# Designing a minibinder for CcmA

The target is the bacterial cell shape determination protein CcmA.

Target sequence: MVRLTAITASILGDMYMFSKDDNEDANDALSQRRESRNVVIGNGVKIKGEITDADLVQIDGSADVTMETDNLMVGIGGDLKGTVTSHNAEVWGKLDGDIKINGTLTVQEQGAVSGNIEYENLQVKLGGQISGDVKVTKTKKEDPKPIEDLNDDFEE

Starting binder: SDEREFTVGDYTVEVVLESREGDTRYYNAYIYAADDLNRYLGFVPFSVKLDGDKVEIEAGIRLPPPKEVIVAMFEAAIEEARQ

Modelled complex:
């Protein structure tokens, strides 16, 4: 009955508010409420083609695709090649190609990402690998600050 | 073979140890509908690191399965890792 609270928080990181506590059961809502457009390529499957208009793509097989999705998960057995655009991606297996992540790219300990890689935020766990032409999209950081405090009062 | 397969709720789950590195074991939990054709619904990759009495788990969950499934797959992996 011991809880692994820190680990649990890490598991549900980005879904924190979502599954944190729905007084209702989550599985009840799952089948009725969301028609996420999900693509799952299972272990041992080999596919080639194009995926568009997906909310989540999970790949544990071998795929050579061009895709646009909101979330990408490359599983431990996954081997994904091609042109990938996603908001977030989490890579436990292999991802190679022309990769644009408009949010966070996470490379897990056994994950390997290679090719032309562009991301806004990067997290590489100890052991994860990223190689090739790597570029950060956040270029506007140095200037502005017009920021919210333009009306400020910094008089002291 | 030696993968762990069980049913919990409306799902059949198969937990497979895919690799090890140091103190950490890496698993996939393959999740199927338990109703008939074993429709493959997706997978959750996760790792289990044991350090004495402590257990650390990291998992790749974007659309979480129900809590009971998550608990069962972690318990199966921890049980295997402690053998």
């Amino acid at each position: 009955m011991v809880r692994l609270t820190a680990i649990t928080a890490s598991i549900l990181g980005d879904m924190y508010m979502f599954s944190k506590d729905d007084n209702e059961d989550a599985n009840d809502a799952l089948s009725q409420r969301r028609e996420s457009r999900n693509v799952v390529i299972g272990n041992g499957v080999k596919i080639k083609g194009e995926i568009t208009d997906a909310d989540l793509v999970q790949i544990d097989g071998s795929a050579d695709v061009t895709m646009e999705t909101d979330n990408l998960m490359v599983g431990i057995g996954g081997d994904l090649k091609g042109t990938v655009t996603s908001h977030n991606a989490e890579v436990w297996g292999k991802l190679d190609g022309d990769i644009k992540i408009n949010g966070t790219l996470t490379v897990q300990e056994q994950g390997a990402v290679s090719g032309n890689i562009e991301y806004e935020n990067l997290q590489v766990k100890l052991g994860g690998q990223i190689s090739g032409d790597v570029k950060v999209t956040k270029t506007k950081k140095e200037d502005p600050k017009p920021i919210e405090d333009l009306n400020d009062d910094f008089e002291e | 073979s030696d993968e762990r397969e069980f049913t919990v709720g409306d799902y059949t789950v198969e937990v497979v140890l895919e690799s090890r590195e140091g103190d950490t074991r890496y698993y996939n939990a393959y999740i199927y509908a338990a109703d008939d054709l074993n429709r493959y619904l997706g997978f959750v990759p996760f790792s289990v690191k044991l350090d004495g009495d402590k257990v650390e788990i990291e998992a790749g969950i974007r659309l979480p399965p129900p809590k009971e499934v998550i608990v069962a797959m972690f318990e199966a992996a921890i049980e295997e890792a402690r053998q």

Every structure and binding outcome here is computed, and none has been measured.

## The edge of the binder's sheet and its loops

Gain, loss or no change from Y27W with P64Y? A predicted gain. Binder position 27 only grazes target Ile76 with either ring, while the loop at 64 gives up proline's packing on target Met15 and finds no steady replacement. The pose shifts, but these contacts don't explain the gain. Both substitutions enter the parent sequence, the best design so far.

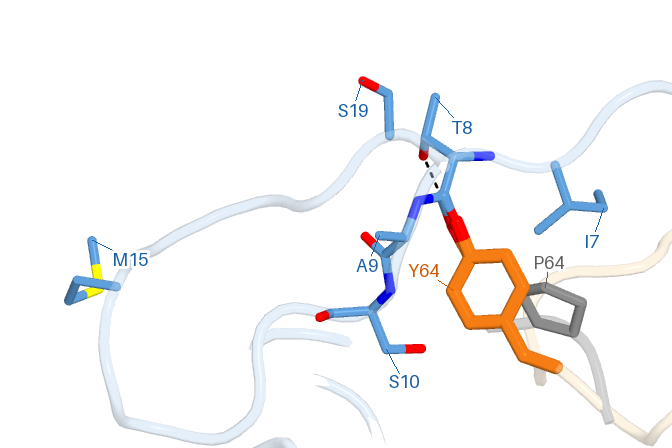
P64Y near target Ile7 to Ser10, Met15 and Ser19, with the old side chain gray, the new one orange and target residues blue. Here and below, any dashes link polar atoms that lie close in one sampled model; the text counts only contacts that most of the models share.

Is G60V with Y64M better than the parent sequence, worse, or the same? Far worse by prediction, with no reliable pose. The binder's Gly60 lightly touched target Met73, Glu90 and Trp92, whereas Tyr64 had no steady partner. A branched valine may not fit where glycine does, though either substitution could be responsible.

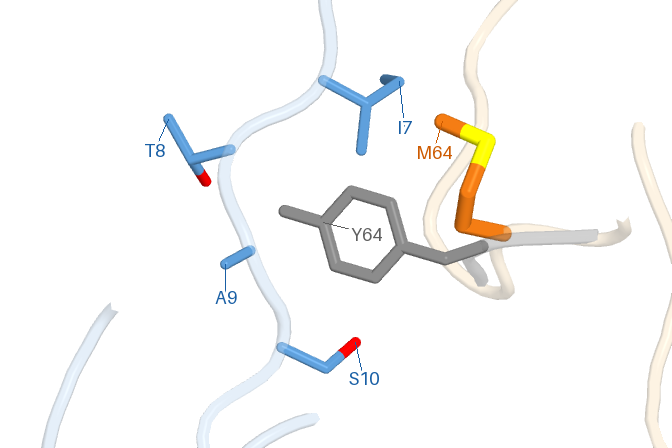
Y64M laid onto the earlier pose, beside target Ile7 to Ser10.

Is there any binding benefit from R62P? Yes, a predicted benefit. The binder's arginine packed on target Leu56 and Met73 and formed a salt bridge with Glu90; proline only brushes Leu56. As the pose shifts, binder Lys67 settles against target Ser19, and binder Phe74 against target Met15. A stiffer loop may be worth more here than the charge pair. Pro62 is kept.

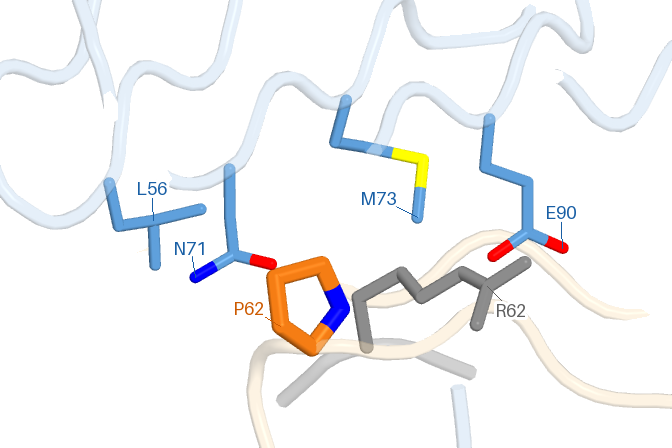
R62P with target Leu56, Asn71, Met73 and Glu90.

Assuming Y40F with L41F were built, would it beat the parent sequence? Probably not; it falls far short, and the model cannot place it with confidence. Binder Tyr40 rested on target Val40, and binder Leu41 skimmed target Val40 and Gln58. The lost hydroxyl or the added bulk could be to blame.

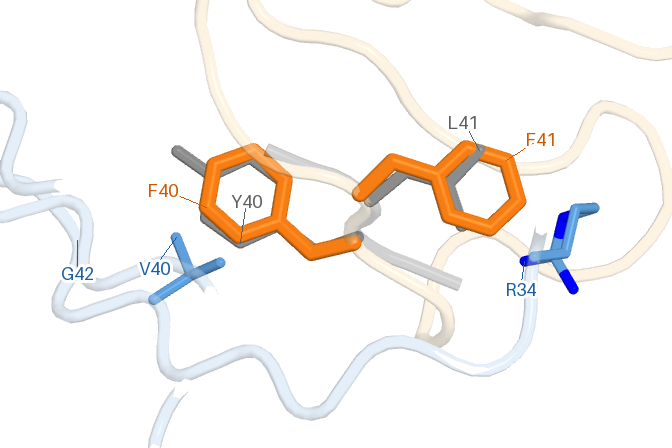
Y40F and L41F laid onto the earlier pose, near target Arg34, Val40 and Gly42.

What word describes the effect of W27A with G60D? Decline, a steep one in the prediction, leaving no dependable pose. Alanine removes a large binder ring that hardly met target Ile76 but may support the fold. Aspartate would bring a negative charge close to target Glu90, a plausible source of repulsion.

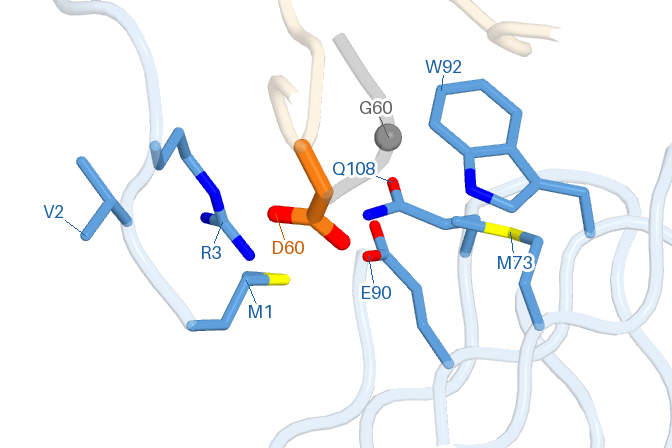
G60D laid onto the earlier pose, among target Met1 to Arg3, Met73, Glu90, Trp92 and Gln108.

Would Y40E with A59S outcompete the parent sequence? No, it is expected to lose badly, and no convincing complex emerges. Glutamate replaces the ring that covered target Val40, and serine adds a hydroxyl where alanine just reached target Glu90 and Trp92. Both rounds that replace binder Tyr40 lose the pose, but neither tests it alone.

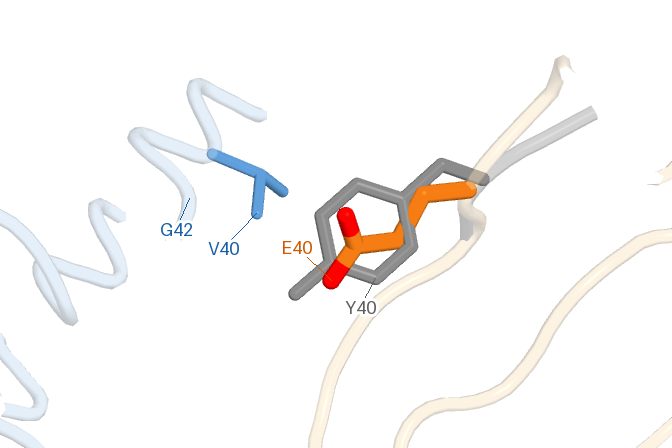
Y40E laid onto the earlier pose, beside target Val40 and Gly42.

Do G60S and I61L bring a gain, a loss or no change? A large predicted loss, again without a trustworthy pose. Both original binder residues lay lightly against target Met73 and Glu90. Serine is small and leucine is as hydrophobic as isoleucine, so the trouble may lie in the backbone shape this stretch needs.

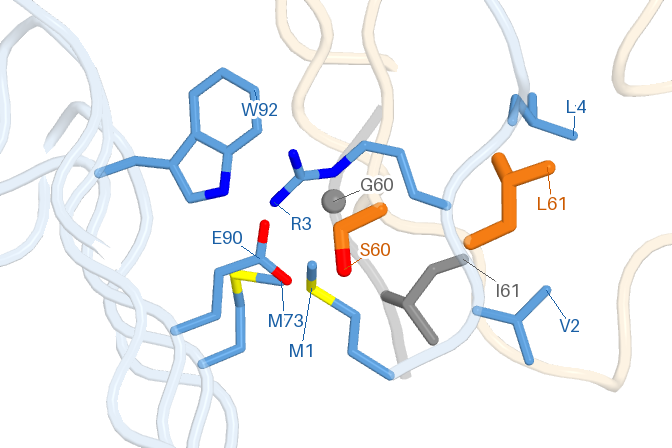
G60S and I61L laid onto the earlier pose, near target Met1 to Leu4, Met73, Glu90 and Trp92.

How does I57D compare: better, worse or the same? Far worse in the model, which finds no secure pose. Binder Ile57 has no steady target contact in the parent sequence, so lost packing on the target is an unlikely explanation. Aspartate is charged and a poor strand former, and it may undermine the binder's own sheet.

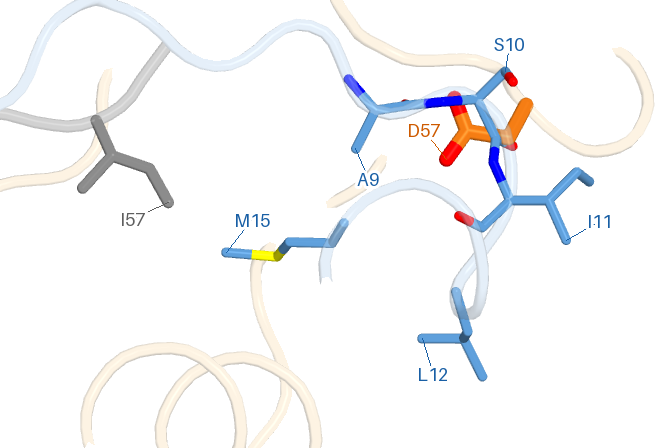
I57D laid onto the earlier pose, near target Ala9 to Leu12 and Met15.

Does G60D with I61L offer any benefit? None; the pair is a severe predicted liability, and its placement is unresolved. Both substitutions have appeared with other partners, with the same result. Crowding or repulsion near target Met73 and Glu90 is plausible, but their separate costs remain unknown.

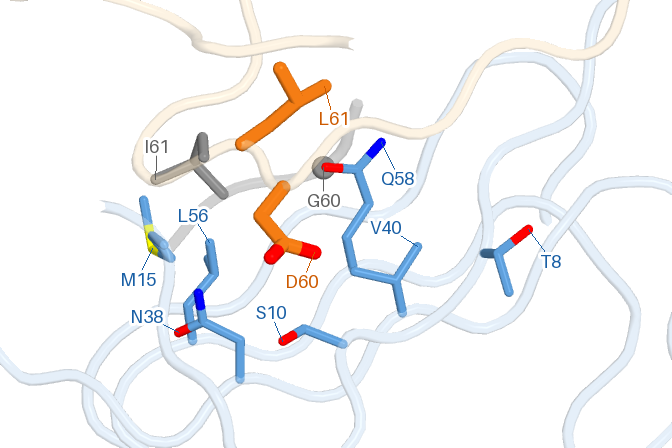
I61L and G60D, with target Thr8, Ser10, Met15, Asn38, Val40, Leu56 and Gln58.

## Around the target's N-terminal segment

If P65I with F74M were made, would it beat the parent sequence? Most likely, yes, according to the prediction. Binder position 65 has no steady contact either way, while helix position 74 trades packing on target Met15 for a light touch on Leu4.

In the shifted pose, binder Ile57 and Ala59 form backbone hydrogen bonds with target Ala6 and Leu4, pairing like neighboring strands. Binder Glu21 also hydrogen-bonds to target Gln110, while binder Lys67 leaves target Ser19. The pairing may explain the gain, and both substitutions carry forward.

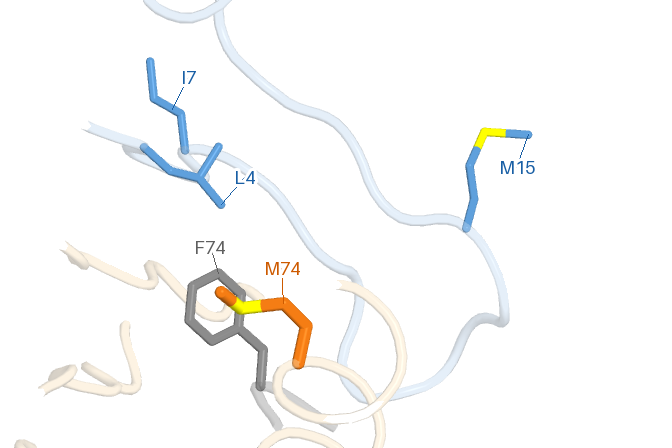
F74M with target Leu4, Ile7 and Met15.

What follows from D53M with I61V? Decline, predicted to be large. Binder position 53 goes from skimming target Ala9 and Ser10 to a backbone hydrogen bond with Ile11. Position 61, however, exchanges its backbone bond to target Val2 and packing on Leu4 for packing on Val2 and Arg3.

As the pose moves, binder Ile57 loses its bond to target Ala6, Phe43 leaves target Met73, and Pro62 leaves target Leu56. New contacts, including binder Tyr30 with target Asp60, apparently don't compensate.

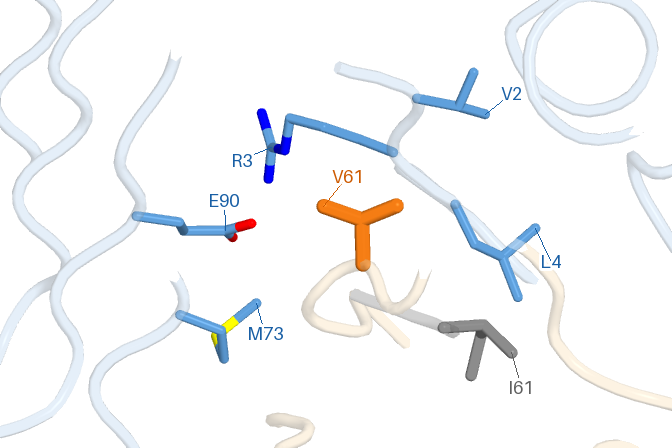
I61V with target Val2 to Leu4, Met73 and Glu90.

Would S47L with I57L outcompete the parent sequence? No, it is predicted to lose. Binder position 47 still packs on target Trp92, but position 57 gives up its backbone bond to target Ala6 and only grazes Thr8. In the altered pose, binder Ala59 loses its bond to target Leu4 and Tyr26 leaves target Glu109, although Lys49 gains a salt bridge there. Leucine may hold the strand less well than isoleucine, which branches closer to the backbone.

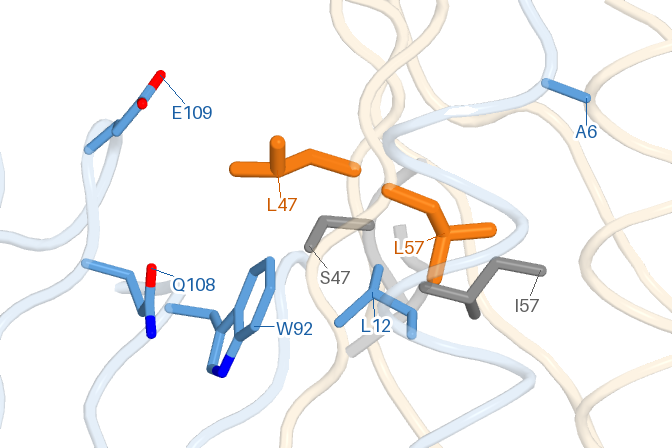
I57L and S47L with target Ala6, Leu12, Trp92, Gln108 and Glu109.

## The target's sheet and neighboring loops

Is it gain, loss or no change for S47R with Y64W? A computed gain. Binder Arg47 keeps the packing on target Trp92 and adds a salt bridge to Glu109, a natural fit for a long side chain with a positive tip. Trp64 only brushes target Asn38 and Leu56.

The pose shifts and the backbone bonds to target Val2, Leu4 and Ala6 all disappear, so that pairing seems dispensable. The salt bridge is an attractive explanation, but neither substitution is tested alone. Both join the parent sequence.

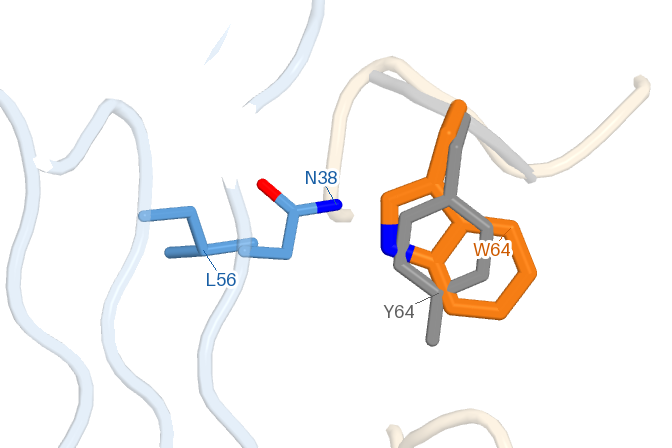
Y64W beside target Asn38 and Leu56, with the old binder laid onto the new pose.

Is I61E better, worse or the same? Far worse, the model predicts. Binder Ile61 now has no steady target contact, whereas glutamate makes a backbone hydrogen bond to target Glu90. The pose shifts, bringing binder Arg47 against target Gln108 and Glu109 but also near the like-charged Lys125. Those extra contacts may matter less than isoleucine's role in shaping the loop.

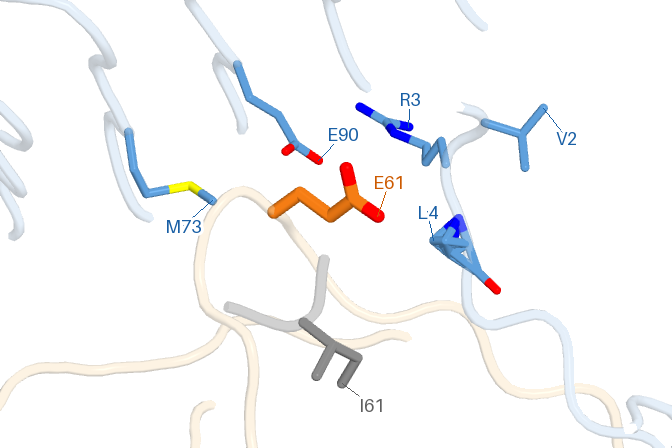
I61E near target Val2 to Leu4, Met73 and Glu90, with the old binder laid onto the new pose.

Any benefit from E18I with K54E? No benefit and no harm to speak of in the prediction. Binder position 18 packs on target Ile76 with either side chain, and position 54 swaps a faint touch on target Val2 for one on Ala9. Binder Leu63 and Trp64 gain backbone hydrogen bonds to target Glu35, to no evident advantage. The parent sequence stays as it is.

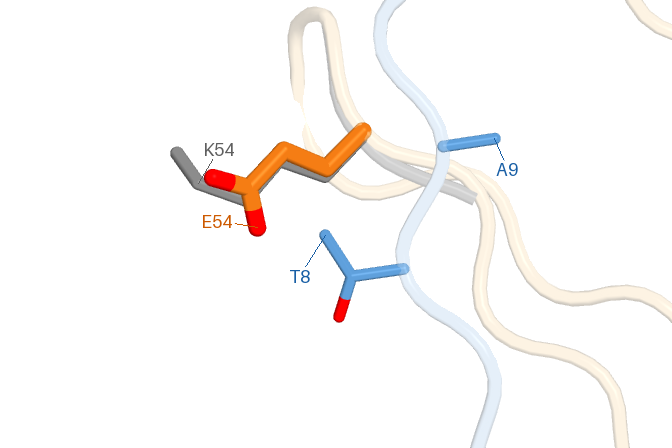
K54E near target Thr8 and Ala9, with the old binder laid onto the new pose.

Supposing I70R were built, would it beat the parent sequence? Probably not; it is predicted to fall far short. Isoleucine on the binder's helix just reached target Met17, and arginine finds no steady partner. In the shifted pose, binder Pro62 leaves target Leu56, and binder Arg47 packs on target Glu109 but nears Lys125. Perhaps the new charge disturbs how the helix sits within the binder.

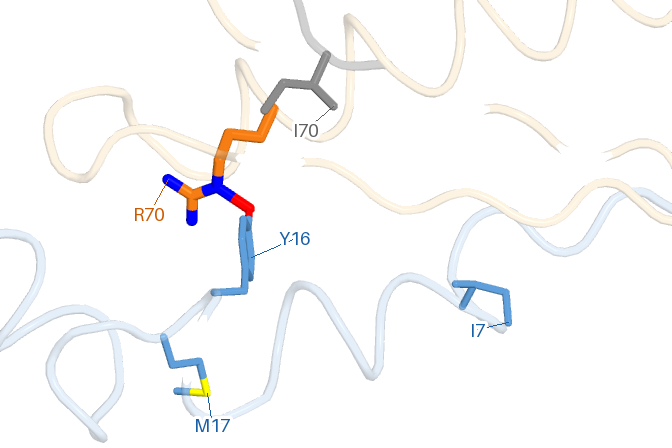
I70R with target Ile7, Tyr16 and Met17.

Which word sums up I57Y with I61T? Decline, and the computed drop is large. Binder position 57 loses its packing on target Ala6, while Thr61 hydrogen-bonds to target Glu90. The binder shifts, taking Tyr40 off target Gly42 and Pro62 off target Leu56. As with glutamate at 61, a new bond to Glu90 does not secure a better design.

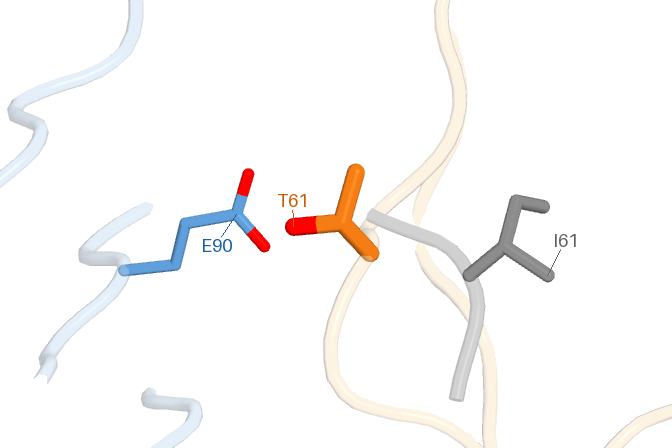
I61T beside target Glu90, with the old binder laid onto the new pose.

Could Y26F with A59I outcompete the parent sequence? No, it is expected to lose by a wide margin. Binder Tyr26 hydrogen-bonded to target Glu109 and packed on Gln110; phenylalanine, lacking the hydroxyl, holds neither. Position 59 goes from grazing target Thr8, Glu90 and Trp92 to grazing Ile7 and Thr8, and the shifted binder loses Pro62's packing on target Leu56. The missing hydroxyl, the bulk at 59, or both may be responsible.

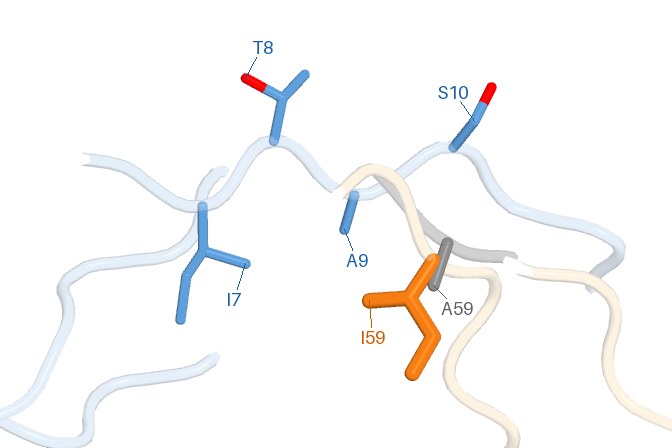
A59I near target Ile7 to Ser10, with the old binder laid onto the new pose.

Gain, loss or no change from G42W with G60A? A large predicted loss, with no credible pose. Binder Gly42 lay close to target Val40 and Gln58, where tryptophan may not fit. Even alanine may be too much at 60, beside target Met73, Glu90 and Trp92, though the two effects cannot be separated.

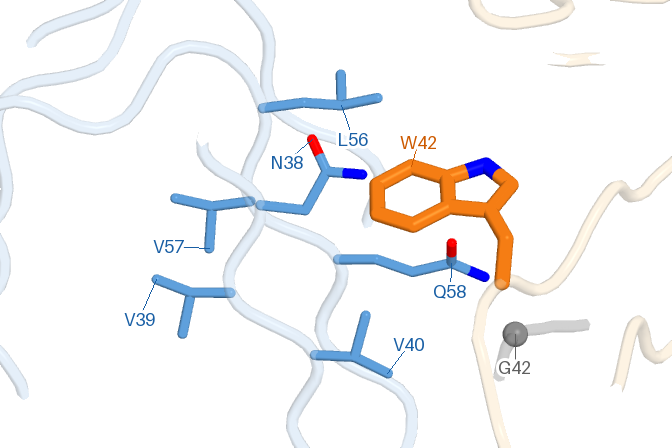
G42W with target Asn38 to Val40 and Leu56 to Gln58.

## What CcmA wants from a binder

The best design comes from the S47R and Y64W round, and differs from the start by Y27W, S47R, R62P, P64W, P65I and F74M. It is predicted to bind far better than the starting binder, and its interface is modelled with confidence.

Final binder: SDEREFTVGDYTVEVVLESREGDTRYWNAYIYAADDLNRYLGFVPFRVKLDGDKVEIEAGIPLWIPKEVIVAMMEAAIEEARQ

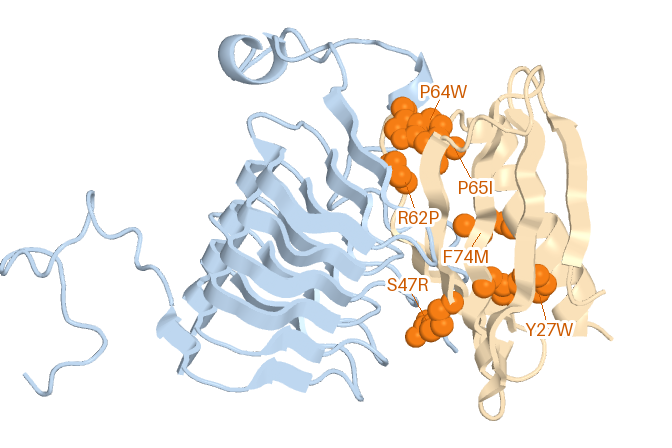
The whole final complex, with the target pale blue, the binder pale orange and side chains that differ from the start as orange spheres.

The predictions favor a center of ring-shaped side chains. Binder Phe43 covers target Gln58, Ile59, Asp60, Met73 and Gly75, with a backbone hydrogen bond to Gln58, and Pro45 rests on target Met73, Ile76 and Trp92. Neither was substituted, so their importance is inferred from contacts. Nearby, binder Tyr40 covers target Val40 and Gly42, and Pro62 meets target Leu56.

Around that center, the models favor polar partners for the target's charges: binder Arg47 and the hydroxyl of Tyr26 for target Glu109, and binder Glu58 for target Lys125. Hydrophobic Val55 and Ile57 hold target Leu4 and Ala6. Binder position 18, against target Ile76, appears to accept glutamate or isoleucine.

The predictions argue against acidic residues at binder positions 57 and 61 and arginine at 70, each costly on its own. They also favor keeping Tyr40, Ala59 and Gly60, and isoleucine over its close relatives at 57 and 61, though that evidence comes from paired substitutions. Extra hydrogen bonds seem worth little here when they come with a disturbed fit in the strand and loop from 57 to 62.